How does a small protein hold on to a long, partly greasy helix with charged groups on and beside it? That is the problem posed by this PRELI/MSF1 domain-containing protein from Panicum hallii. Its aromatic and aliphatic side chains invite packing, while its arginines and carboxylates need either water or a polar partner.

The target sequence, possibly a single domain of the protein: MAAPSNVFWDPAGHLHTNALRWEGFPRLLWESLRSLLYTELPQYDAVEYQEEGVRRCRVRMTIPQHPFRSQWQPIDVNVVGHRIVDTIEGAALEAIYLFCNQHPREVAGQPIGLFSTTDPNNPEWNLKIVPEGHRLEGSTEEALQGTMRFMSVQHHYQLLLHRGMGQLISVAQGHFRNADRQVTQIQQLQASVTEKEEIIVALRRPFITEKTRSMRVMR

The starting design, a 66-residue minibinder with two helices: MLFTNKEVDEAEAIIKKQYDKSMKKLIGKAEAVKESGSKEAFEELLEAADESIDEMYDVIDALRNK

Predicted structure:
């Protein structure tokens, strides 16, 4: 992937960008906003962190208030992913979804309008369905449809992987922590048994030879 | 990059195959953690998770650059 332009890393380790010249959802979003007379680019604030040893990324993305339509509210989204580029893509897509739901009439006929339809059989796959009767024809429209479908496919499987991985790690972490707790309990019980055995030996010392002190704990 | 509908269908099959492979591996590592409870098994699961993220990125990137 091409590196994002207009990137700034702040002292706290956050990456700030307007994603200008990015391909994919940030470009689709900006071109659509620009055509609707927005004058300021969306702003992305990304930070990487570790969660249970797995690399994670959190992105806050904002679209400022429309300069000429005071009733149009700013958009502010927060998404989580694994890598900065992927998570910025996800933030742009979430913003597209919100924007299309807020302004369905204004986005009709625009490329981002294809992302306003939810698959009724799978609500989590919002990007798979091209609305019935919306067959894009001509070389430009066919290319947009294909590109949108590819972006939807990649996003869907990355989301599935992220969720499945998270569920597996969470369950496995529970098992690991339970095992660790049990080891601690066993160690505490072993110490108690050893202490009690020493008391018994001390009470019986006149009748016990040194050879009878052999280890009593065997698997 | 521009995709025909056939190219998208082919790309989806490739991406799904990678997803299935990654999930099968992760499930196996998670089961090893359940059986052993060991720190080593848990660390192997986390390493496999990191690898799975990178592997999916590589598949998607290769498809974009065709």
């Amino acid at each position: 992937m091409a590196a994002p332009s207009n990137v700034f890393w702040d002292p706290a380790g956050h990456l700030h960008t307007n994603a200008l010249r990015w391909e994919g959802f940030p470009r689709l979003l900006w071109e659509s906003l620009r055509s609707l007379l927005y004058t300021e680019l969306p702003q992305y604030d990304a930070v990487e962190y570790q969660e249970e040893g797995v690399r994670r990324c959190r992105v806050r993305m904002t679209i400022p208030q429309h300069p000429f339509r005071s009733q149009w509210q700013p958009i502010d989204v927060n998404v989580v992913g694994h890598r900065i580029v992927d998570t910025i893509e996800g933030a742009a897509l979430e913003a597209i979804y919100l924007f299309c739901n807020q302004h369905p009439r204004e986005v009709a006929g625009q490329p981002i309008g294809l992302f306003s339809t939810t698959d009724p059989n799978n609500p989590e796959w919002n990007l798979k369905i091209v609305p019935e009767g919306h067959r894009l024809e001509g070389s430009t429209e066919e290319a947009l449809q294909g590109t949108m479908r590819f972006m939807s496919v990649q996003h869907h499987y990355q989301l599935l992987l992220h969720r499945g991985m998270g569920q597996l790690i969470s369950v496995a972490q529970g098992h690991f922590r339970n095992a660790d707790r049990q080891v601690t309990q066993i160690q505490q019980l072993q110490a108690s048994v050893t202490e009690k055995e020493e008391i018994i030996v001390a009470l019986r010392r006149p009748f016990i030879t040194e050879k009878t002190r052999s280890m009593r704990v065997m698997r | 990059m521009l995709f025909t509908n056939k190219e998208v269908d082919e790309a989806e099959a490739i991406i799904k195959k990678q997803y299935d492979k990654s999930m099968k591996k992760l499930i196996g590592k998670a089961e090893a953690v359940k059986e052993s409870g060991s720190k080593e098994a848990f660390e192997e699961l986390l390493e496999a998770a990191d690898e799975s993220i990178d592997e999916m990125y590589d598949v998607i990137d290769a498809l974009r650059n065709k």

Nothing here is measured; all structures and outcomes are computed. Each variant is made from the working design, the best so far, and compared with it. Target residues are labelled as such, and all others belong to the binder.

Is L26F/K39W/I60H an upgrade? No, it is predicted to be a large downgrade. In the working design, L26 rests on target M165, K39 on target F176, and I60 on target Q154 and Q158. Three new rings may crowd the interface, but the variant cannot be placed reliably on the target, so none can be singled out.

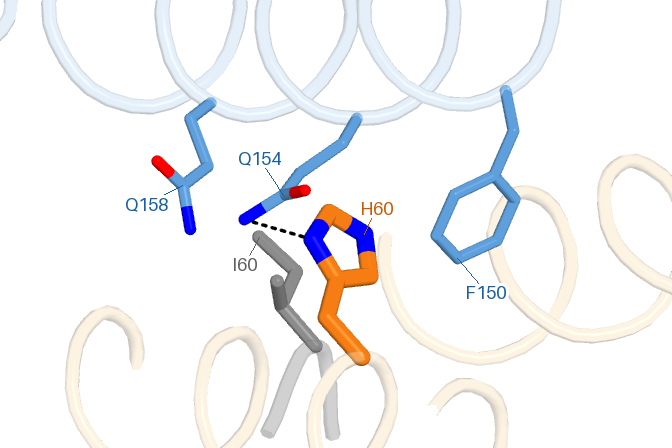
I60H beside target F150, Q154 and Q158, with the old side chain in gray, the new one in orange and target residues in blue. Each close-up shows one of several predicted models, with close polar atoms joined by dashes; the description keeps to bonds found in a majority of the models.

Does F3I/K34L/L46R lose or gain affinity? It loses a great deal of predicted affinity. F3 ordinarily covers target G146 and F150, K34 meets target H175, and L46 lies against target G53 and I169. Removing a ring or putting a charge on a nonpolar patch could each be costly, though there is no trustworthy model of this complex to check.

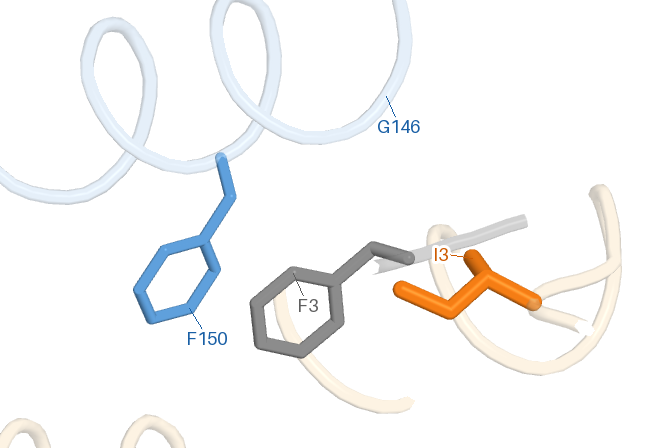
F3I near target G146 and F150, with the variant laid onto the earlier design's pose.

Would E12M count as an affinity-maturing substitution? No, predicted affinity stays flat. E12 touches target V153 and Y157, whereas methionine reaches only the valine. Elsewhere, Y57 loses contact with target R83. The negative charge at position 12 appears dispensable, but a flexible nonpolar chain offers no advantage.

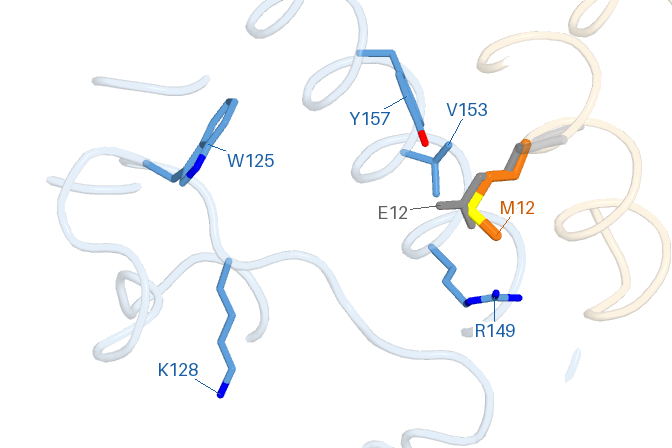
E12M among target W125, K128, R149, V153 and Y157.

Is M1L/E12Q/L45V an upgrade? No, the prediction is more of a sidegrade. L1 keeps the hydrogen bond to target T147, which comes from the binder's backbone, and adds packing there. Q12 holds target V153 but loses target Y157, while V45 adds target A172 to its contact with target I169. The small gains and losses may cancel.

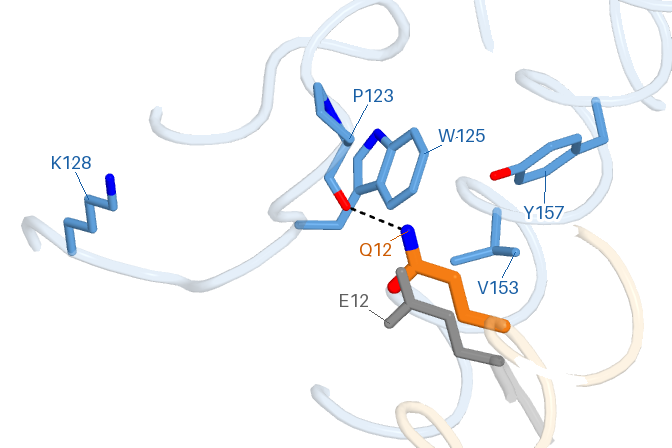
E12Q with target P123, W125, K128, V153 and Y157.

Does V8S lose or gain affinity relative to the working design? Neither, as modelled. Valine sits against target G146, R149 and F150. Serine gives up the glycine contact but hydrogen-bonds to the backbone of target F150, and F3 gains backbone hydrogen bonds to target T147. New polar bonds may only repay the cost of displacing water and losing nonpolar surface.

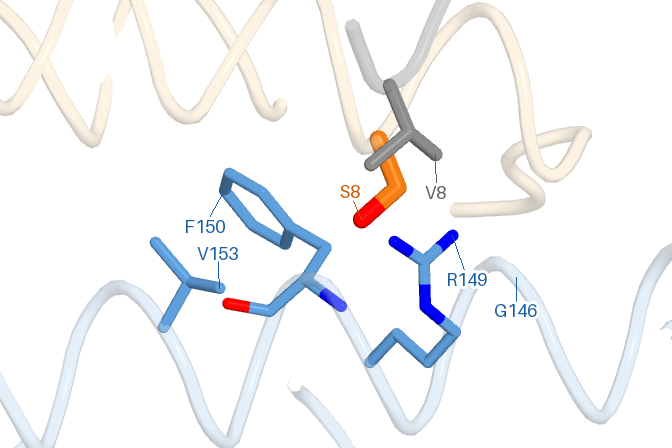
V8S beside target G146, R149, F150 and V153.

Would L2M/A11P/S38A mature affinity? No, computed affinity stays level. M2 still meets target A143, P11 still meets target F150, and position 38 only grazes target F176 either way. Elsewhere, E12 gains a salt bridge to target R149 while D54 loses one to target R83, part of what looks like an even exchange.

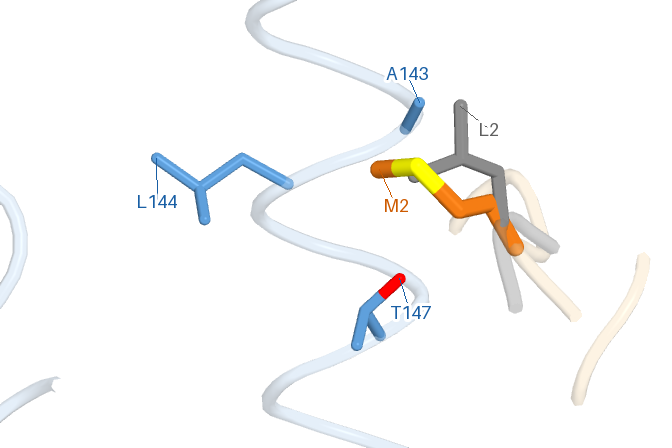
L2M next to target A143, L144 and T147.

Is I15V an upgrade? No, it is a predicted sidegrade. Valine keeps isoleucine's contact with target Y157 and also touches target V153. Both are branched and nonpolar, and either seems adequate against this aromatic ring.

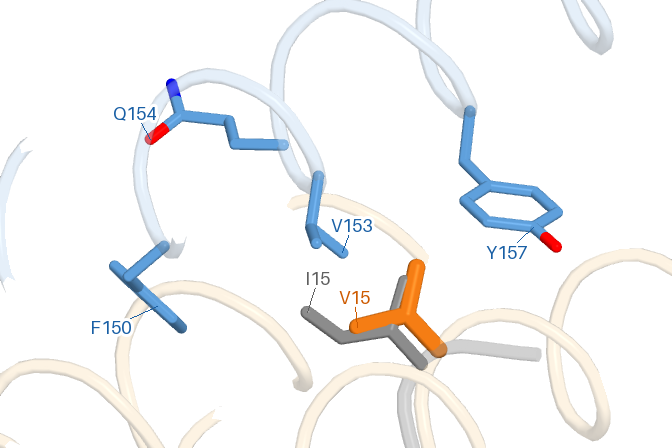
I15V with target F150, V153, Q154 and Y157.

Is affinity lost or gained with E12H/I53E/Y57S? Neither gain nor loss is predicted. H12 retains the packing against target V153 and Y157 and adds a hydrogen bond to the tyrosine. E53 trades contact with target R83 for a salt bridge to target R56. S57 hydrogen-bonds to target D86, where tyrosine simply packed, and D58 and D61 pair with target R83. The richer polar network may be offset by the loss of two bulky side chains.

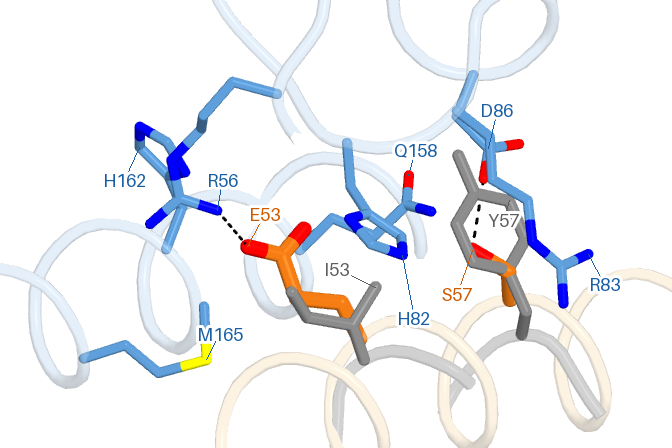
I53E and Y57S among target R56, H82, R83, D86, Q158, H162 and M165.

Would E12S/K16E/F42L be considered affinity-maturing? No, affinity is expected to stay flat. S12 lets go of target Y157, but E16 still leans on that ring despite its reversed charge. L42 keeps target Q173 and F176 and loses target A172, suggesting that this end of the site tolerates a smaller hydrophobic residue.

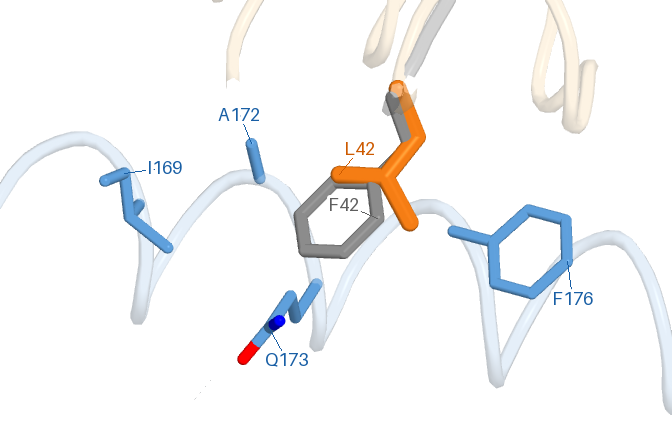
F42L beside target I169, A172, Q173 and F176.

Is V8L/A49Y/S52A an upgrade? No, it is a steep predicted downgrade. In the working design, V8 fits against target G146, R149 and F150, A49 faces target M165, and S52 hardly reaches target L161. Tyrosine may be too large for the alanine's space, or leucine for the valine's. With no dependable bound arrangement for the variant, both remain guesses.

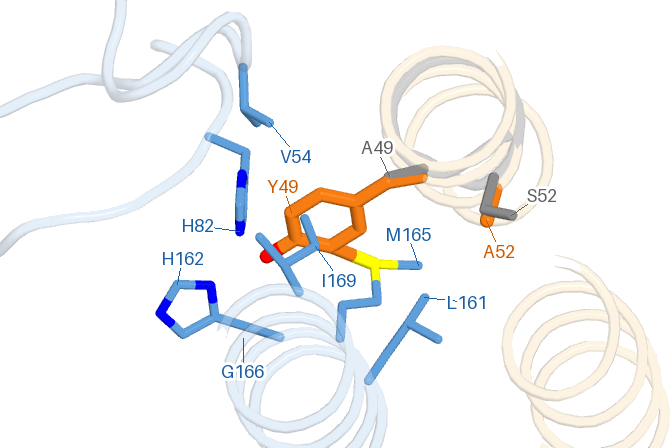
A49Y and S52A with target V54, H82, L161, M165 and I169 among the surrounding residues.

Does E12M/A49V/Y57F lose or gain affinity? It loses affinity in the prediction. M12 again drops target Y157. V49 reaches beyond target M165 to target V54 and I169, and F57 exchanges target M1 for target Q158. Meanwhile A30, L45 and I53 lose their respective contacts with target L168, I169 and R83. E12M alone is neutral, so suspicion falls on the other two or on the combination; extra bulk at 49 may lift its neighbours away.

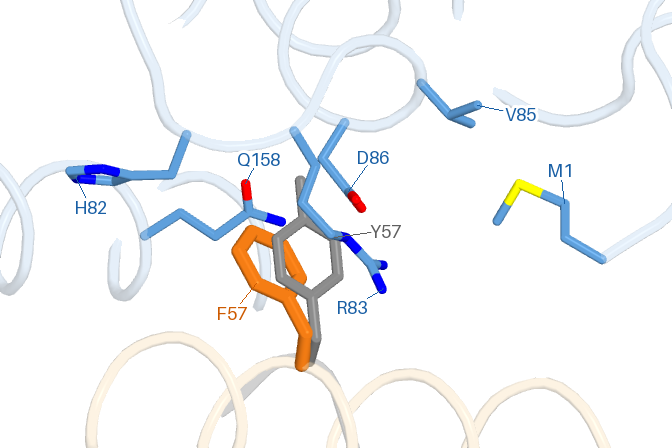
Y57F amid target M1, H82, R83, V85, D86 and Q158.

Would D50E count as affinity-maturing? Yes, it is predicted to mature affinity, and this variant replaces the start as the working design. Aspartate forms a salt bridge with target R55. Glutamate, one methylene longer, pairs with both target R55 and R83 and hydrogen-bonds to the backbone of target R55. L46 also picks up target V54, while Y57 loses target R83. The extra reach plausibly lets one carboxylate serve both arginines.

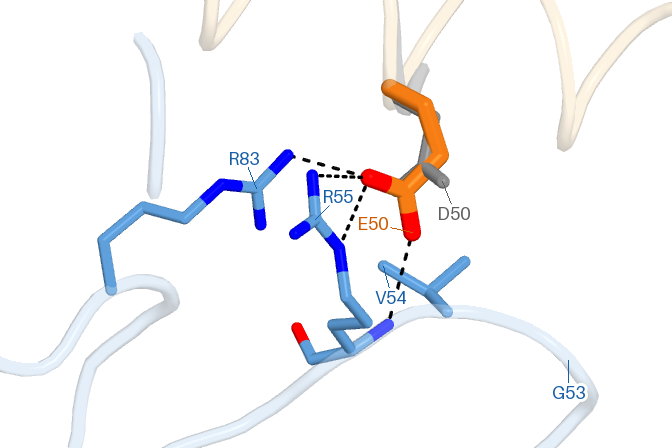
D50E beside target G53, V54, R55 and R83.

Is I60F an upgrade? No, it is modelled as a sidegrade. Phenylalanine lies on target Q154 and Q158 just as isoleucine does. There seems to be room for a ring, but these polar neighbours may offer it little extra reward.

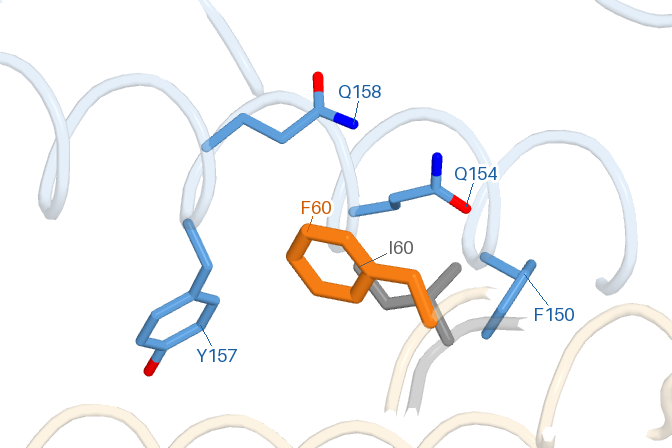
I60F with target F150, Q154, Y157 and Q158.

Does affinity fall or rise with L2I/V8R/L46M? Predicted affinity falls sharply. I2 keeps target A143, and M46 keeps target I169 while shifting from target V54 to G53. R8 abandons target G146 and F150 and brings its positive charge close to target R149, which loses its hydrogen bond with N5 and its salt bridge with D9. Repulsion is a likely explanation, although V8R is not tested alone.

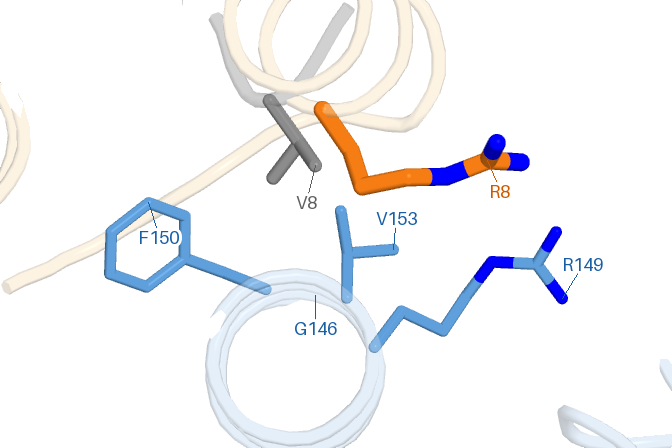
V8R next to target G146, R149, F150 and V153.

Would E12H/E50D/Y57N mature affinity? Yes, predicted affinity improves, and all three substitutions pass into the working design. H12 adds a hydrogen bond to target Y157 while preserving glutamate's packing. N57 replaces tyrosine's packing against target D86 with hydrogen bonds to target D86 and Q158, a natural role for an amide that both donates and accepts. Position 50 returns to aspartate, releasing target R55 but holding target R83 by a salt bridge and a backbone hydrogen bond. No single substitution can take the credit, and H12 also appears in an earlier, neutral variant.

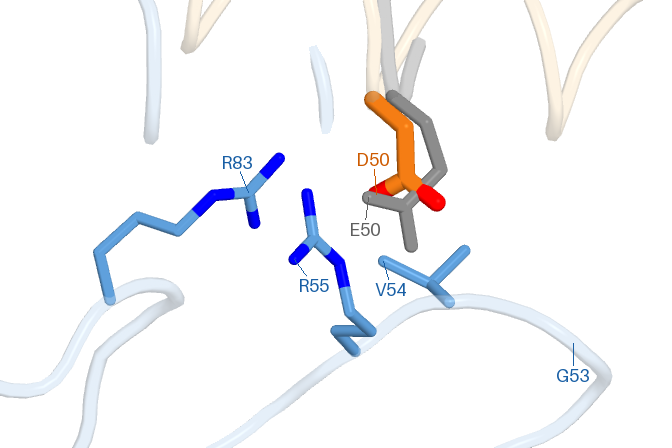
E50D with target G53, V54, R55 and R83.

Is N5D/I53E/N57S an upgrade? No, it is a predicted downgrade. D5 turns a hydrogen bond with target R149 into a salt bridge but sits near the like charge of target E132. E53 leaves target R83 and approaches another acid, target D86. S57 loses the bond to target Q158, and D50 loses its hold on target R83. Repulsion and broken polar contacts probably both contribute. E53 and S57 also occur together in a neutral variant, so their effect may depend on context.

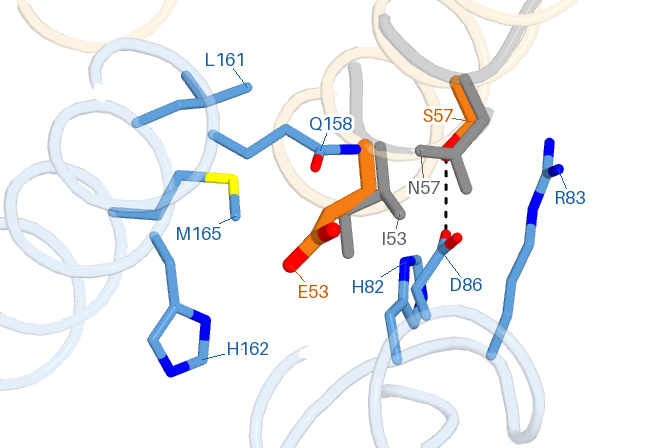
I53E and N57S among target H82, R83, D86, Q158, L161, H162 and M165.

The best design overall is the one produced by E12H/E50D/Y57N. Because position 50 has reverted, it differs from the start only by E12H/Y57N, yet it is predicted to be far better, with a confidently modelled interface.

Its sequence: MLFTNKEVDEAHAIIKKQYDKSMKKLIGKAEAVKESGSKEAFEELLEAADESIDEMNDVIDALRNK

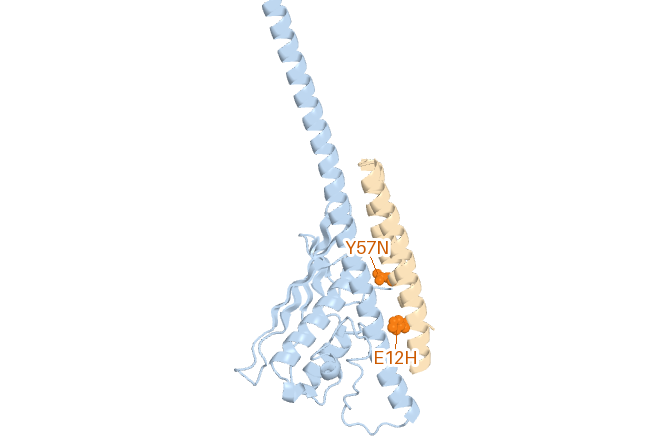
The whole final complex, with the target in pale blue, the binder in pale orange and the side chains that differ from the start as orange spheres.

What, then, does this target want? The predictions favor a continuous, mostly nonpolar strip along its long helix. F3, V8, A11 and L63 surround target F150; I15, Y19 and M56 cover target Y157 and L161; and L26, F42, L45, L46, A49 and I53 follow target M165 and I169. Modest trimming at 8, 15, 42 and 45 appears tolerated, as does phenylalanine at 60.

Beside that strip, they favor well-matched polar groups: N5 and D9 for target R149, and acids at 50 and 54 for target R55 and R83. Glutamate at 50 beats aspartate in the starting background, though the best design uses aspartate. Histidine at 12, bonding to target Y157, is favored together with asparagine at 57, bridging target D86 and Q158.

The warnings all come from combined substitutions and are less certain. The predictions argue against a positive charge at 8 beside target R149, added bulk at 49, and new acids close to target E132 or D86. They also disfavor rings at 26, 39 and 60 together, and the combination that removes the F3 ring while placing arginine at 46. The favored binder adds polar partners while leaving its nonpolar strip intact.